User: The target is a viral resolvase, with this sequence: MIWELHTMLESKIEKDSVAEAKKYGWFSFKVVSPNFRGAPDRAFIKDGMTVYIEYKQLGKKPTPLQSKVHQIFLDHGVTVHIATSVNETMEILNNEVN

The starting binder is: SAEATIEEILVLLRKLVDLGAERRSAREFHGPDPRIARAFFKLKRRIIRMVNRALRRYRDDPEAVKLLRMAMKIANDTQ

Predicted complex (target, then binder):
Amino acid sequence: MIWELHTMLESKIEKDSVAEAKKYGWFSFKVVSPNFRGAPDRAFIKDGMTVYIEYKQLGKKPTPLQSKVHQIFLDHGVTVHIATSVNETMEILNNEVN
Amino acid sequence: SAEATIEEILVLLRKLVDLGAERRSAREFHGPDPRIARAFFKLKRRIIRMVNRALRRYRDDPEAVKLLRMAMKIANDTQ
């Protein structure tokens, strides 16, 4: 049951982040690729910018597969950000605008 | 925020589970330890108080309430 509570909290953080970002004009969608595992959780789009965010509970690291995919993104000049809270999401997104 | 509160409760719930295992181990292999038992029930009460306070504070957030009710069940069921 603790594992389920963890999963539900992570999902709530992502959901609340999407709602908050929408207030500031960000469109977003969940990245789903059946043949590409380890993809970032969400893509946020505004004014020609695309920001990829992976959601983790505090103190958790990306899986080895996620880390490999994040490095592939970085090799192509794209940073996948890690967020553990709604506030952290908004900090990431605000830095892209400024 | 509700998320930060639930995250804190989760940390304490993990500690409660670990302390429960330590308490059961002591009873089985070393004899009952009243200090471990006291610490276990003190932590359980603290968690229950935190969850009840959060349920009142975040009553208008249905997702938070659902998570907090699950946290309450875990706290009550942990032995």

Expert: All structures and binding outcomes here are computational predictions, and none has been measured.

User: What does asparagine in place of the binder's Leu10 do?

Expert: It makes the mutant much less likely to bind, by the model. Leu10, in the first helix, rests against the target's Leu5 and His6, and with asparagine there the binder has no reliable predicted placement. A small polar amide is probably a poor cover for this largely nonpolar patch. The starting design remains the parent.

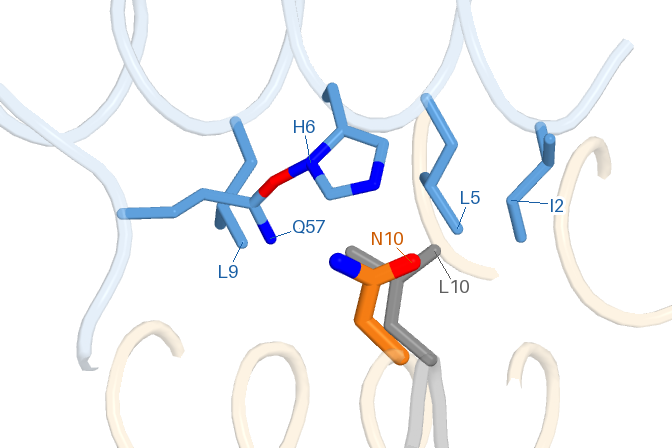
Asparagine in place of Leu10 near the target's Leu5 and His6, with the old side chain gray, the new one orange and target residues blue. Here and below, any dashes link polar atoms that lie close in one sampled model; the text follows the consensus of the predictions, so the two can differ.

User: What about glycine in place of Glu7, with aspartate in place of Glu63?

Expert: The model rates this mutant more likely to bind, and it becomes the parent. In the first helix, Glu7 lay against the target's Leu9 and Leu58 and hydrogen-bonded to the Leu58 backbone, whereas glycine only grazes Leu9. In the third helix, Asp63 keeps glutamate's contact with the target's Lys12 and salt bridge to Lys15, though it sits near the like-charged Asp16. Removing a charge from between leucines may help, but the effects of the two mutations cannot be separated.

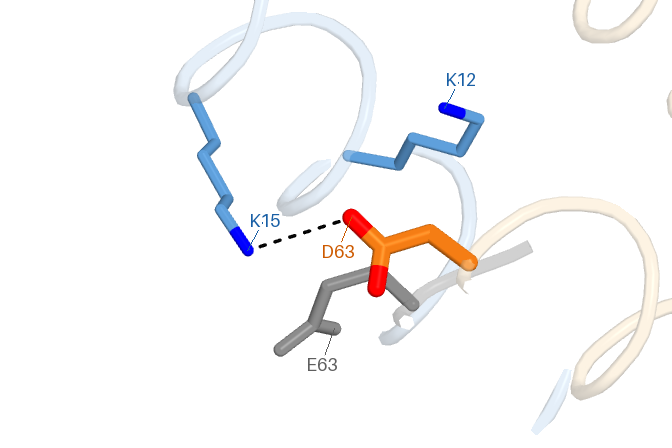
Aspartate in place of Glu63, beside the target's Lys12 and Lys15.

User: And arginine in place of Leu10?

Expert: Binding becomes far less likely in the prediction. Leucine's packing on the target's Leu5 and His6 gives way to a complex the model cannot place with confidence. Since a short neutral polar residue and a long charged one both fare badly, this position seems to need a hydrophobic side chain. Leu10 stays.

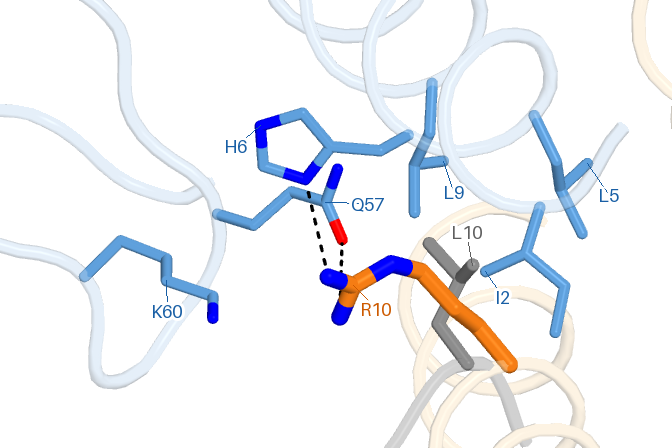
Arginine in place of Leu10, with the target's Leu5, His6 and Leu9 among its neighbors.

User: How about glycine in place of Ala64 and leucine in place of Ala71?

Expert: This pair is predicted to be less likely to bind and is dropped. Both sit in the third helix. Gly64 brushes the target's Lys12 as alanine did, while Leu71 turns a faint contact with the target's Leu5 into real packing. That added contact does not explain the decline. Glycine may loosen the helix, or leucine may crowd its surroundings.

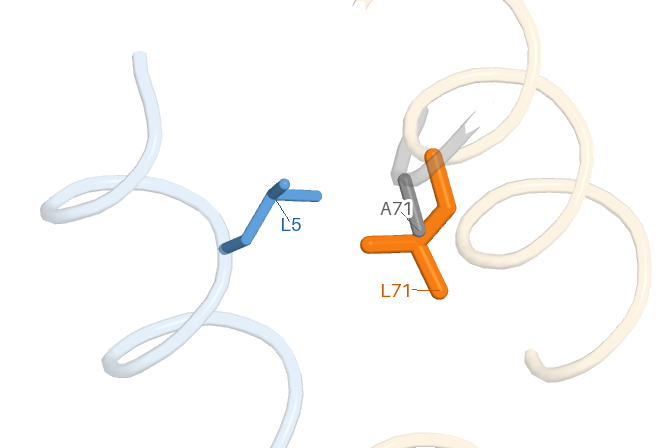
Leucine in place of Ala71, next to the target's Leu5.

User: What happens with arginine in place of Val11?

Expert: By the model, the mutant is about as likely to bind as the parent. Neither valine nor arginine makes a lasting contact with the target from this spot on the first helix, which fits the lack of change. The parent is kept.

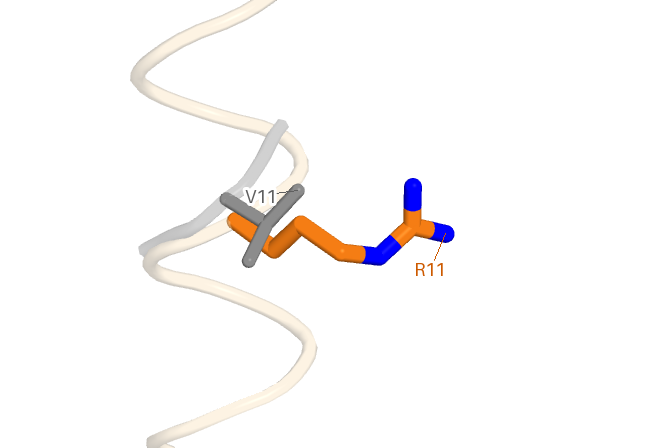
Arginine in place of Val11, with no target residue near enough to show.

User: And aspartate in place of Val11?

Expert: Aspartate makes binding more likely, according to the model, and this mutant is the new parent. Where valine had no regular partner, Asp11 hydrogen-bonds to the target's Gln57 and forms a salt bridge with Lys60. The binder's Gly7 backbone and Arg14 also gain hydrogen bonds to Gln57. A negative charge appears to engage this target loop in a way that arginine's positive charge cannot.

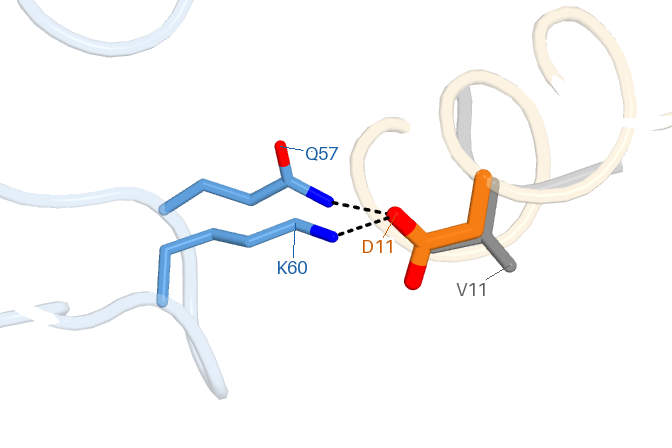
Aspartate in place of Val11, with the target's Gln57 and Lys60.

User: What does valine in place of Ile6 do?

Expert: It leaves the binder less likely to bind in the model, so the parent keeps Ile6. Both side chains pack on the target's Leu9, but farther along the first helix, Arg14 loses its contact with the target's Ile2 and its hydrogen bonds to His6 and Gln57. In this parent, the smaller side chain may let the helix settle differently.

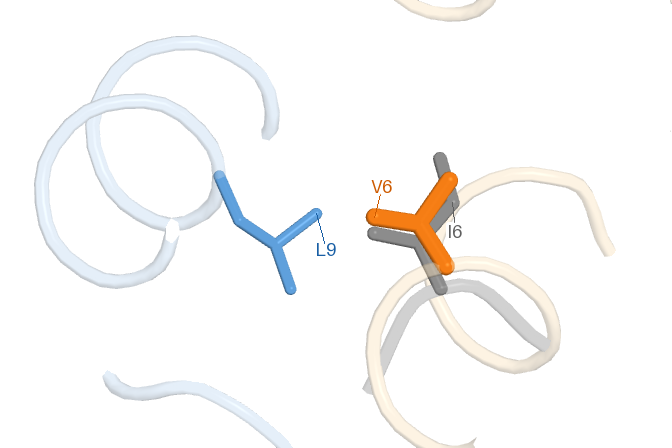
Valine in place of Ile6, against the target's Leu9.

User: What about methionine in place of Leu13, with valine in place of Ile74?

Expert: The predicted chance of binding falls, and neither is kept. Met13, in the first helix, packs on the target's Ile2, which leucine only skimmed. In the third helix, Val74 retains isoleucine's contacts with the target's Met1 and Ile2 but no longer reaches Leu5. The binder's Glu3 also stops packing on Lys12, and Arg14 loses Ile2 and His6. Thinner coverage of Leu5 is a plausible cause, though either mutation could be responsible.

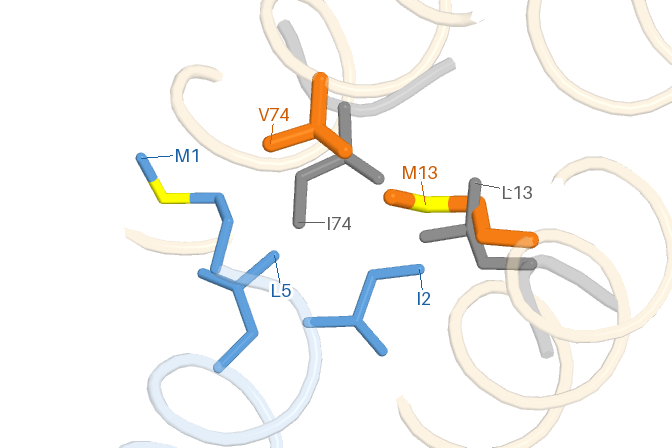
Valine in place of Ile74 and methionine in place of Leu13, around the target's Met1, Ile2 and Leu5.

User: And valine in place of Ala4?

Expert: This mutant is less likely to bind, by the model, and is set aside. Ala4, early in the first helix, lightly touches the target's Leu58, while valine finds no consistent contact. The neighboring Glu3 loses its packing on the target's Leu9 and Lys12, along with the Lys12 salt bridge. Valine's branched side chain suits helices less well than alanine and may disturb this end.

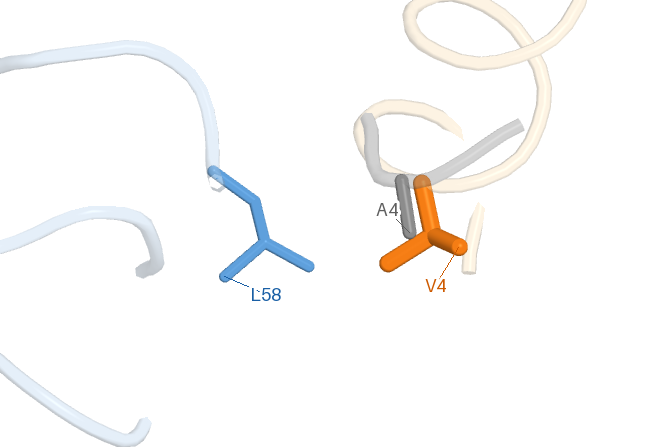
Valine in place of Ala4, near the target's Leu58.

User: How does glycine in place of Ala64 fare with threonine in place of Ala71?

Expert: The model judges it less likely to bind, so both alanines stay. The faint contacts persist, position 64 with the target's Lys12 and position 71 with Leu5. Elsewhere, the binder's Arg14 loses its hydrogen bonds to His6 and Gln57, and Met70 comes off the target's Glu4. Glycine is common to both mutants at these positions, which makes it a suspect, but it never appears alone.

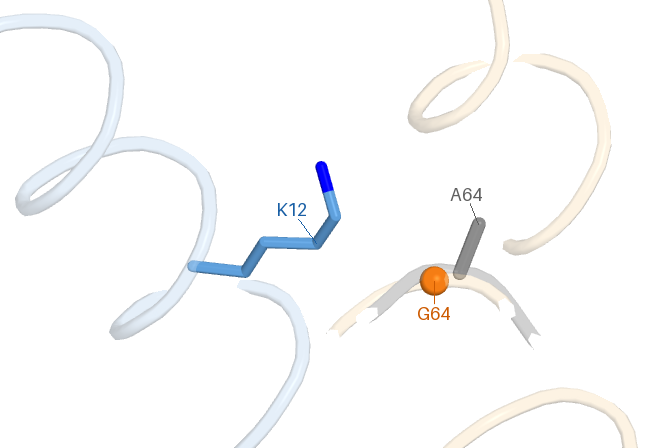
Glycine in place of Ala64, beside the target's Lys12.

User: What about asparagine in place of Asp63 and tyrosine in place of Lys66?

Expert: Together they make predicted binding much less likely, and the parent stands. On the third helix, Asp63 had packed on the target's Lys12 and paired with Lys15, while Lys66 lay against Met8. The mutant has no dependable modelled position on the target. Asparagine removes the charge behind the salt bridge, and a rigid ring may fit poorly where lysine could bend, so either could contribute.

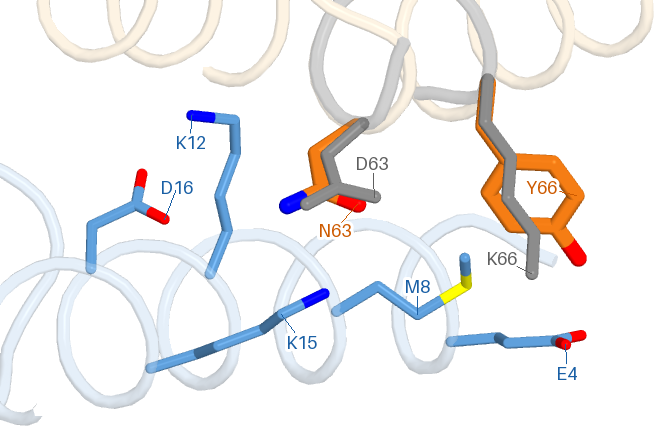
Asparagine in place of Asp63 and tyrosine in place of Lys66, overlaid on the parent's pose near the target's Met8, Lys12 and Lys15.

User: What does phenylalanine in place of Glu3 do?

Expert: The mutant is far less likely to bind in the prediction and is not kept. At the start of the first helix, Phe3 retains glutamate's packing on the target's Leu9, Lys12 and Ile13 and adds Asp16 and Val86, but it cannot form the Lys12 salt bridge. The binder's Asp63 picks up a bridge to that lysine, while Arg14 loses Ile2 and Gln57. Despite touching more, the bulky ring may sit badly among charged residues and shift the helix.

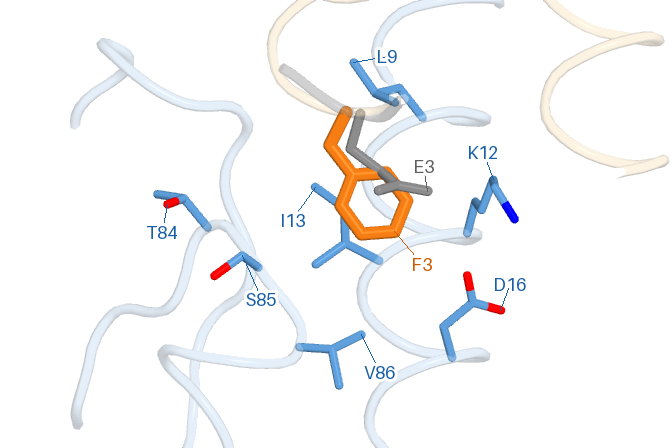
Phenylalanine in place of Glu3, among the target's Leu9, Lys12, Ile13, Asp16 and Val86.

User: Suppose there is valine in place of Thr5, glutamate in place of Ala37, arginine in place of Leu55 and asparagine in place of Asp61?

Expert: By the model, binding is much less likely, with no trustworthy placement for the binder, so none is carried forward. Only Asp61, in the loop before the third helix, had a steady target contact, a salt bridge with Lys12. Losing that charge may matter. However, Thr5 in the first helix and Ala37 and Leu55 in the second could affect the fold, particularly with a charge replacing leucine.

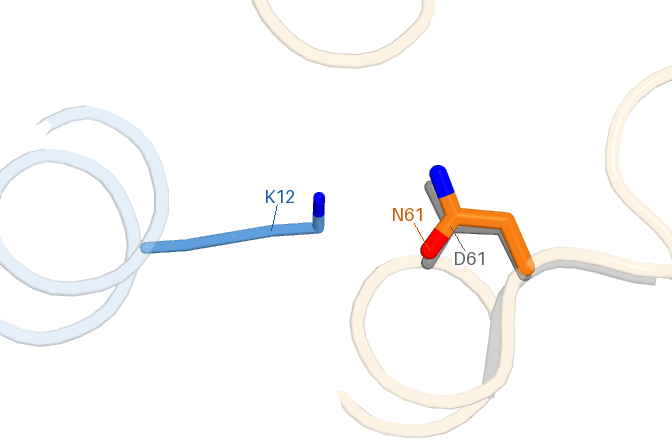
Asparagine in place of Asp61, near the target's Lys12.

User: What about aspartate in place of Glu3, histidine in place of Ala4, valine in place of Ile6 and histidine in place of Arg14?

Expert: These first-helix mutations lower the modelled likelihood of binding, and the parent is unchanged. Asp3 keeps the target's Lys12 and Ile13 but falls short of Leu9. His4 skims Leu58 and Val6 packs on Leu9, like their predecessors. His14 still touches Ile2 but lacks arginine's hydrogen bonds to His6 and Gln57. The target's Ile2 also gains the binder's Leu10 and loses Val17. Shorter reach at positions 3 and 14 could explain the result, though neither is isolated.

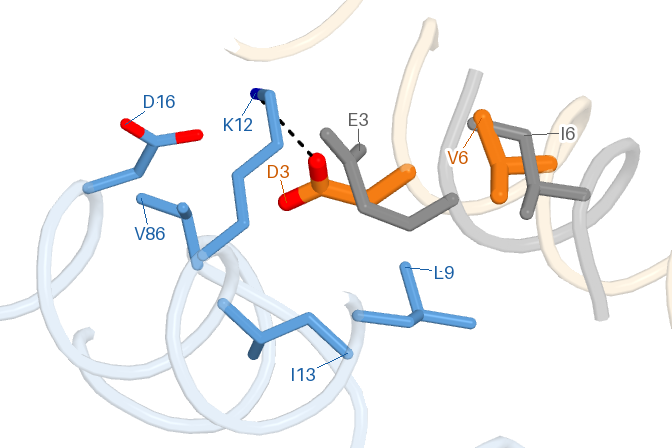
Aspartate in place of Glu3 and valine in place of Ile6, near the target's Leu9, Lys12 and Ile13.

User: And tryptophan in place of Ala64?

Expert: The model finds this mutant more likely to bind, making it the parent. Alanine hardly reached the target's Lys12 from the third helix, whereas tryptophan packs on both Lys12 and Leu9. The binder's Glu3 gives up those residues, salt bridge included, and instead touches Ser85 and hydrogen-bonds to the Val86 backbone. Leu10 also gains contact with Leu9. The broad ring probably fills spare room over the leucine and the lysine's hydrocarbon stem.

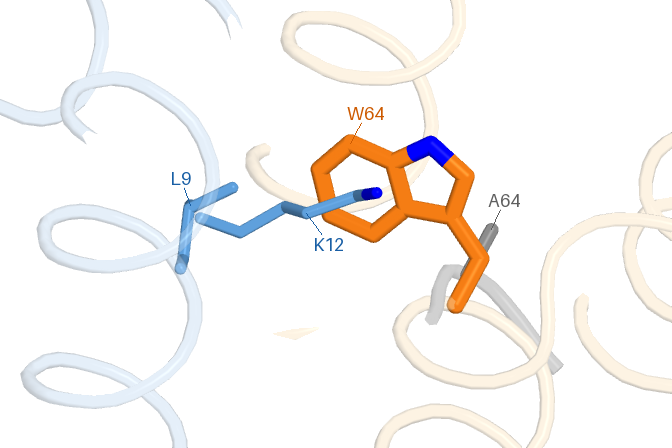
Tryptophan in place of Ala64, against the target's Leu9 and Lys12.

User: What does aspartate in place of Ala37 do?

Expert: The predicted likelihood of binding is essentially unchanged. This second-helix position has no stable contact with the target in either form, so the new charge has no evident partner there. The parent keeps alanine.

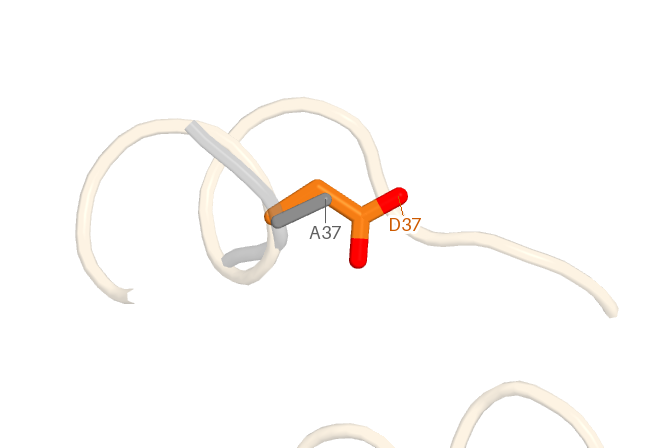
Aspartate in place of Ala37, with no target residue close enough to draw.

User: How about glutamate in place of Gly7, alanine in place of Glu28, alanine in place of Trp64 and aspartate in place of Asn76?

Expert: That combination is much less likely to bind, by the model, and is discarded. Glu7 trades glycine's backbone hydrogen bond to the target's Gln57 for one to the Leu58 backbone, and packs on Leu9, Gln57 and Leu58. Ala64 loses tryptophan's packing, and the binder's Glu3 returns from Ser85 and Val86 to Leu9 and Lys12, near the like-charged Asp16. Positions 28 and 76, in the first and third helices, stay clear of the target. Undoing the earlier mutations at 7 and 64 is the likeliest cause.

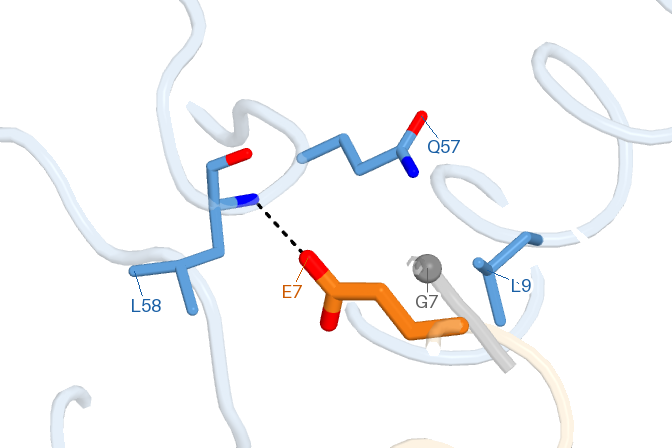
Glutamate in place of Gly7, with the target's Leu9, Gln57 and Leu58.

User: What about valine in place of Ile6, glutamate in place of Leu13, arginine in place of Lys42 and methionine in place of Leu67?

Expert: This mutant is predicted to be more likely to bind, and all four mutations are kept. In the third helix, Met67 extends leucine's contacts with the target's Met8 and Leu9 to Leu5 and Lys12. Val6 packs on Leu9, which isoleucine only grazed in this parent. Glu13 touches Ile2 more lightly than leucine did, and Arg42, in the second helix, stays off the interface. The binder's Arg14 regains Ile2 and Gln57, though it sits near the like-charged Lys60. Flexible methionine may fit the surface better, but no mutation can take sole credit. Val6 alone was unfavorable in an earlier parent, so its effect may depend on its neighbors.

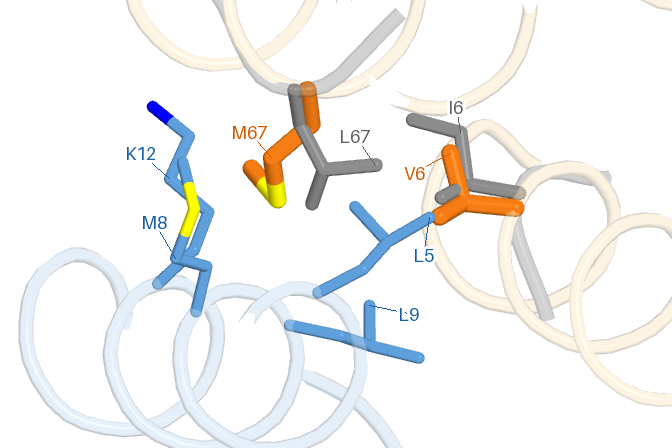
Methionine in place of Leu67 and valine in place of Ile6, with the target's Leu5, Met8, Leu9 and Lys12.

User: Which design is best overall, and what does this target want?

Expert: That last mutant is best, with a confidently modelled interface, and it is far more likely to bind than the starting design, by the model. Its sequence is: SAEATVGEILDLERKLVDLGAERRSAREFHGPDPRIARAFFRLKRRIIRMVNRALRRYRDDPDWVKMLRMAMKIANDTQ

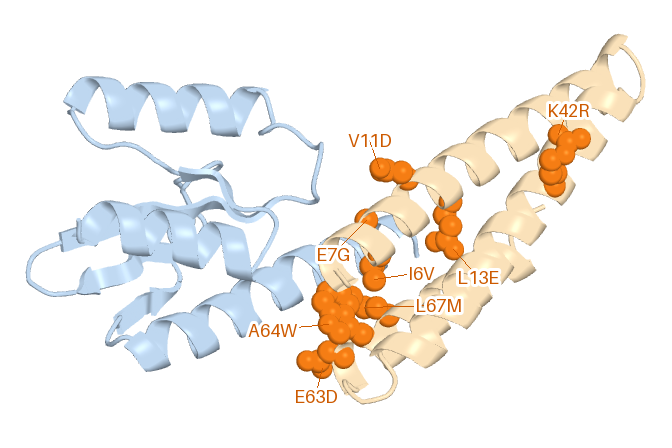
The whole final complex, with the target pale blue, the binder pale orange and side chains that differ from the start as orange spheres.

The predictions favor hydrophobic coverage of the target's Met1, Ile2, Leu5, Met8 and Leu9 by the binder's first and third helices. Leu10 is especially sensitive, and a large aromatic residue suits position 64. Val6, Met67, Met70 and Ile74 complete that surface, with Lys66 and Lys73 at its edge.

Around this core, they favor acidic side chains facing the target's lysines: Asp11 for Lys60, and Asp61 and Asp63 for Lys12 and Lys15. Gly7, Asp11 and Arg14 hydrogen-bond to the target's Gln57, while Glu3 reaches the Val86 backbone.

They disfavor polar residues at binder position 10, phenylalanine at 3 and valine at 4. Combinations that remove the charge at 61 or 63, put glycine at 64 or shorten Ile74 also fare worse, though the blame there is less certain. Extra bulk appears to help only where there is room for it and the neighboring residues can still find partners.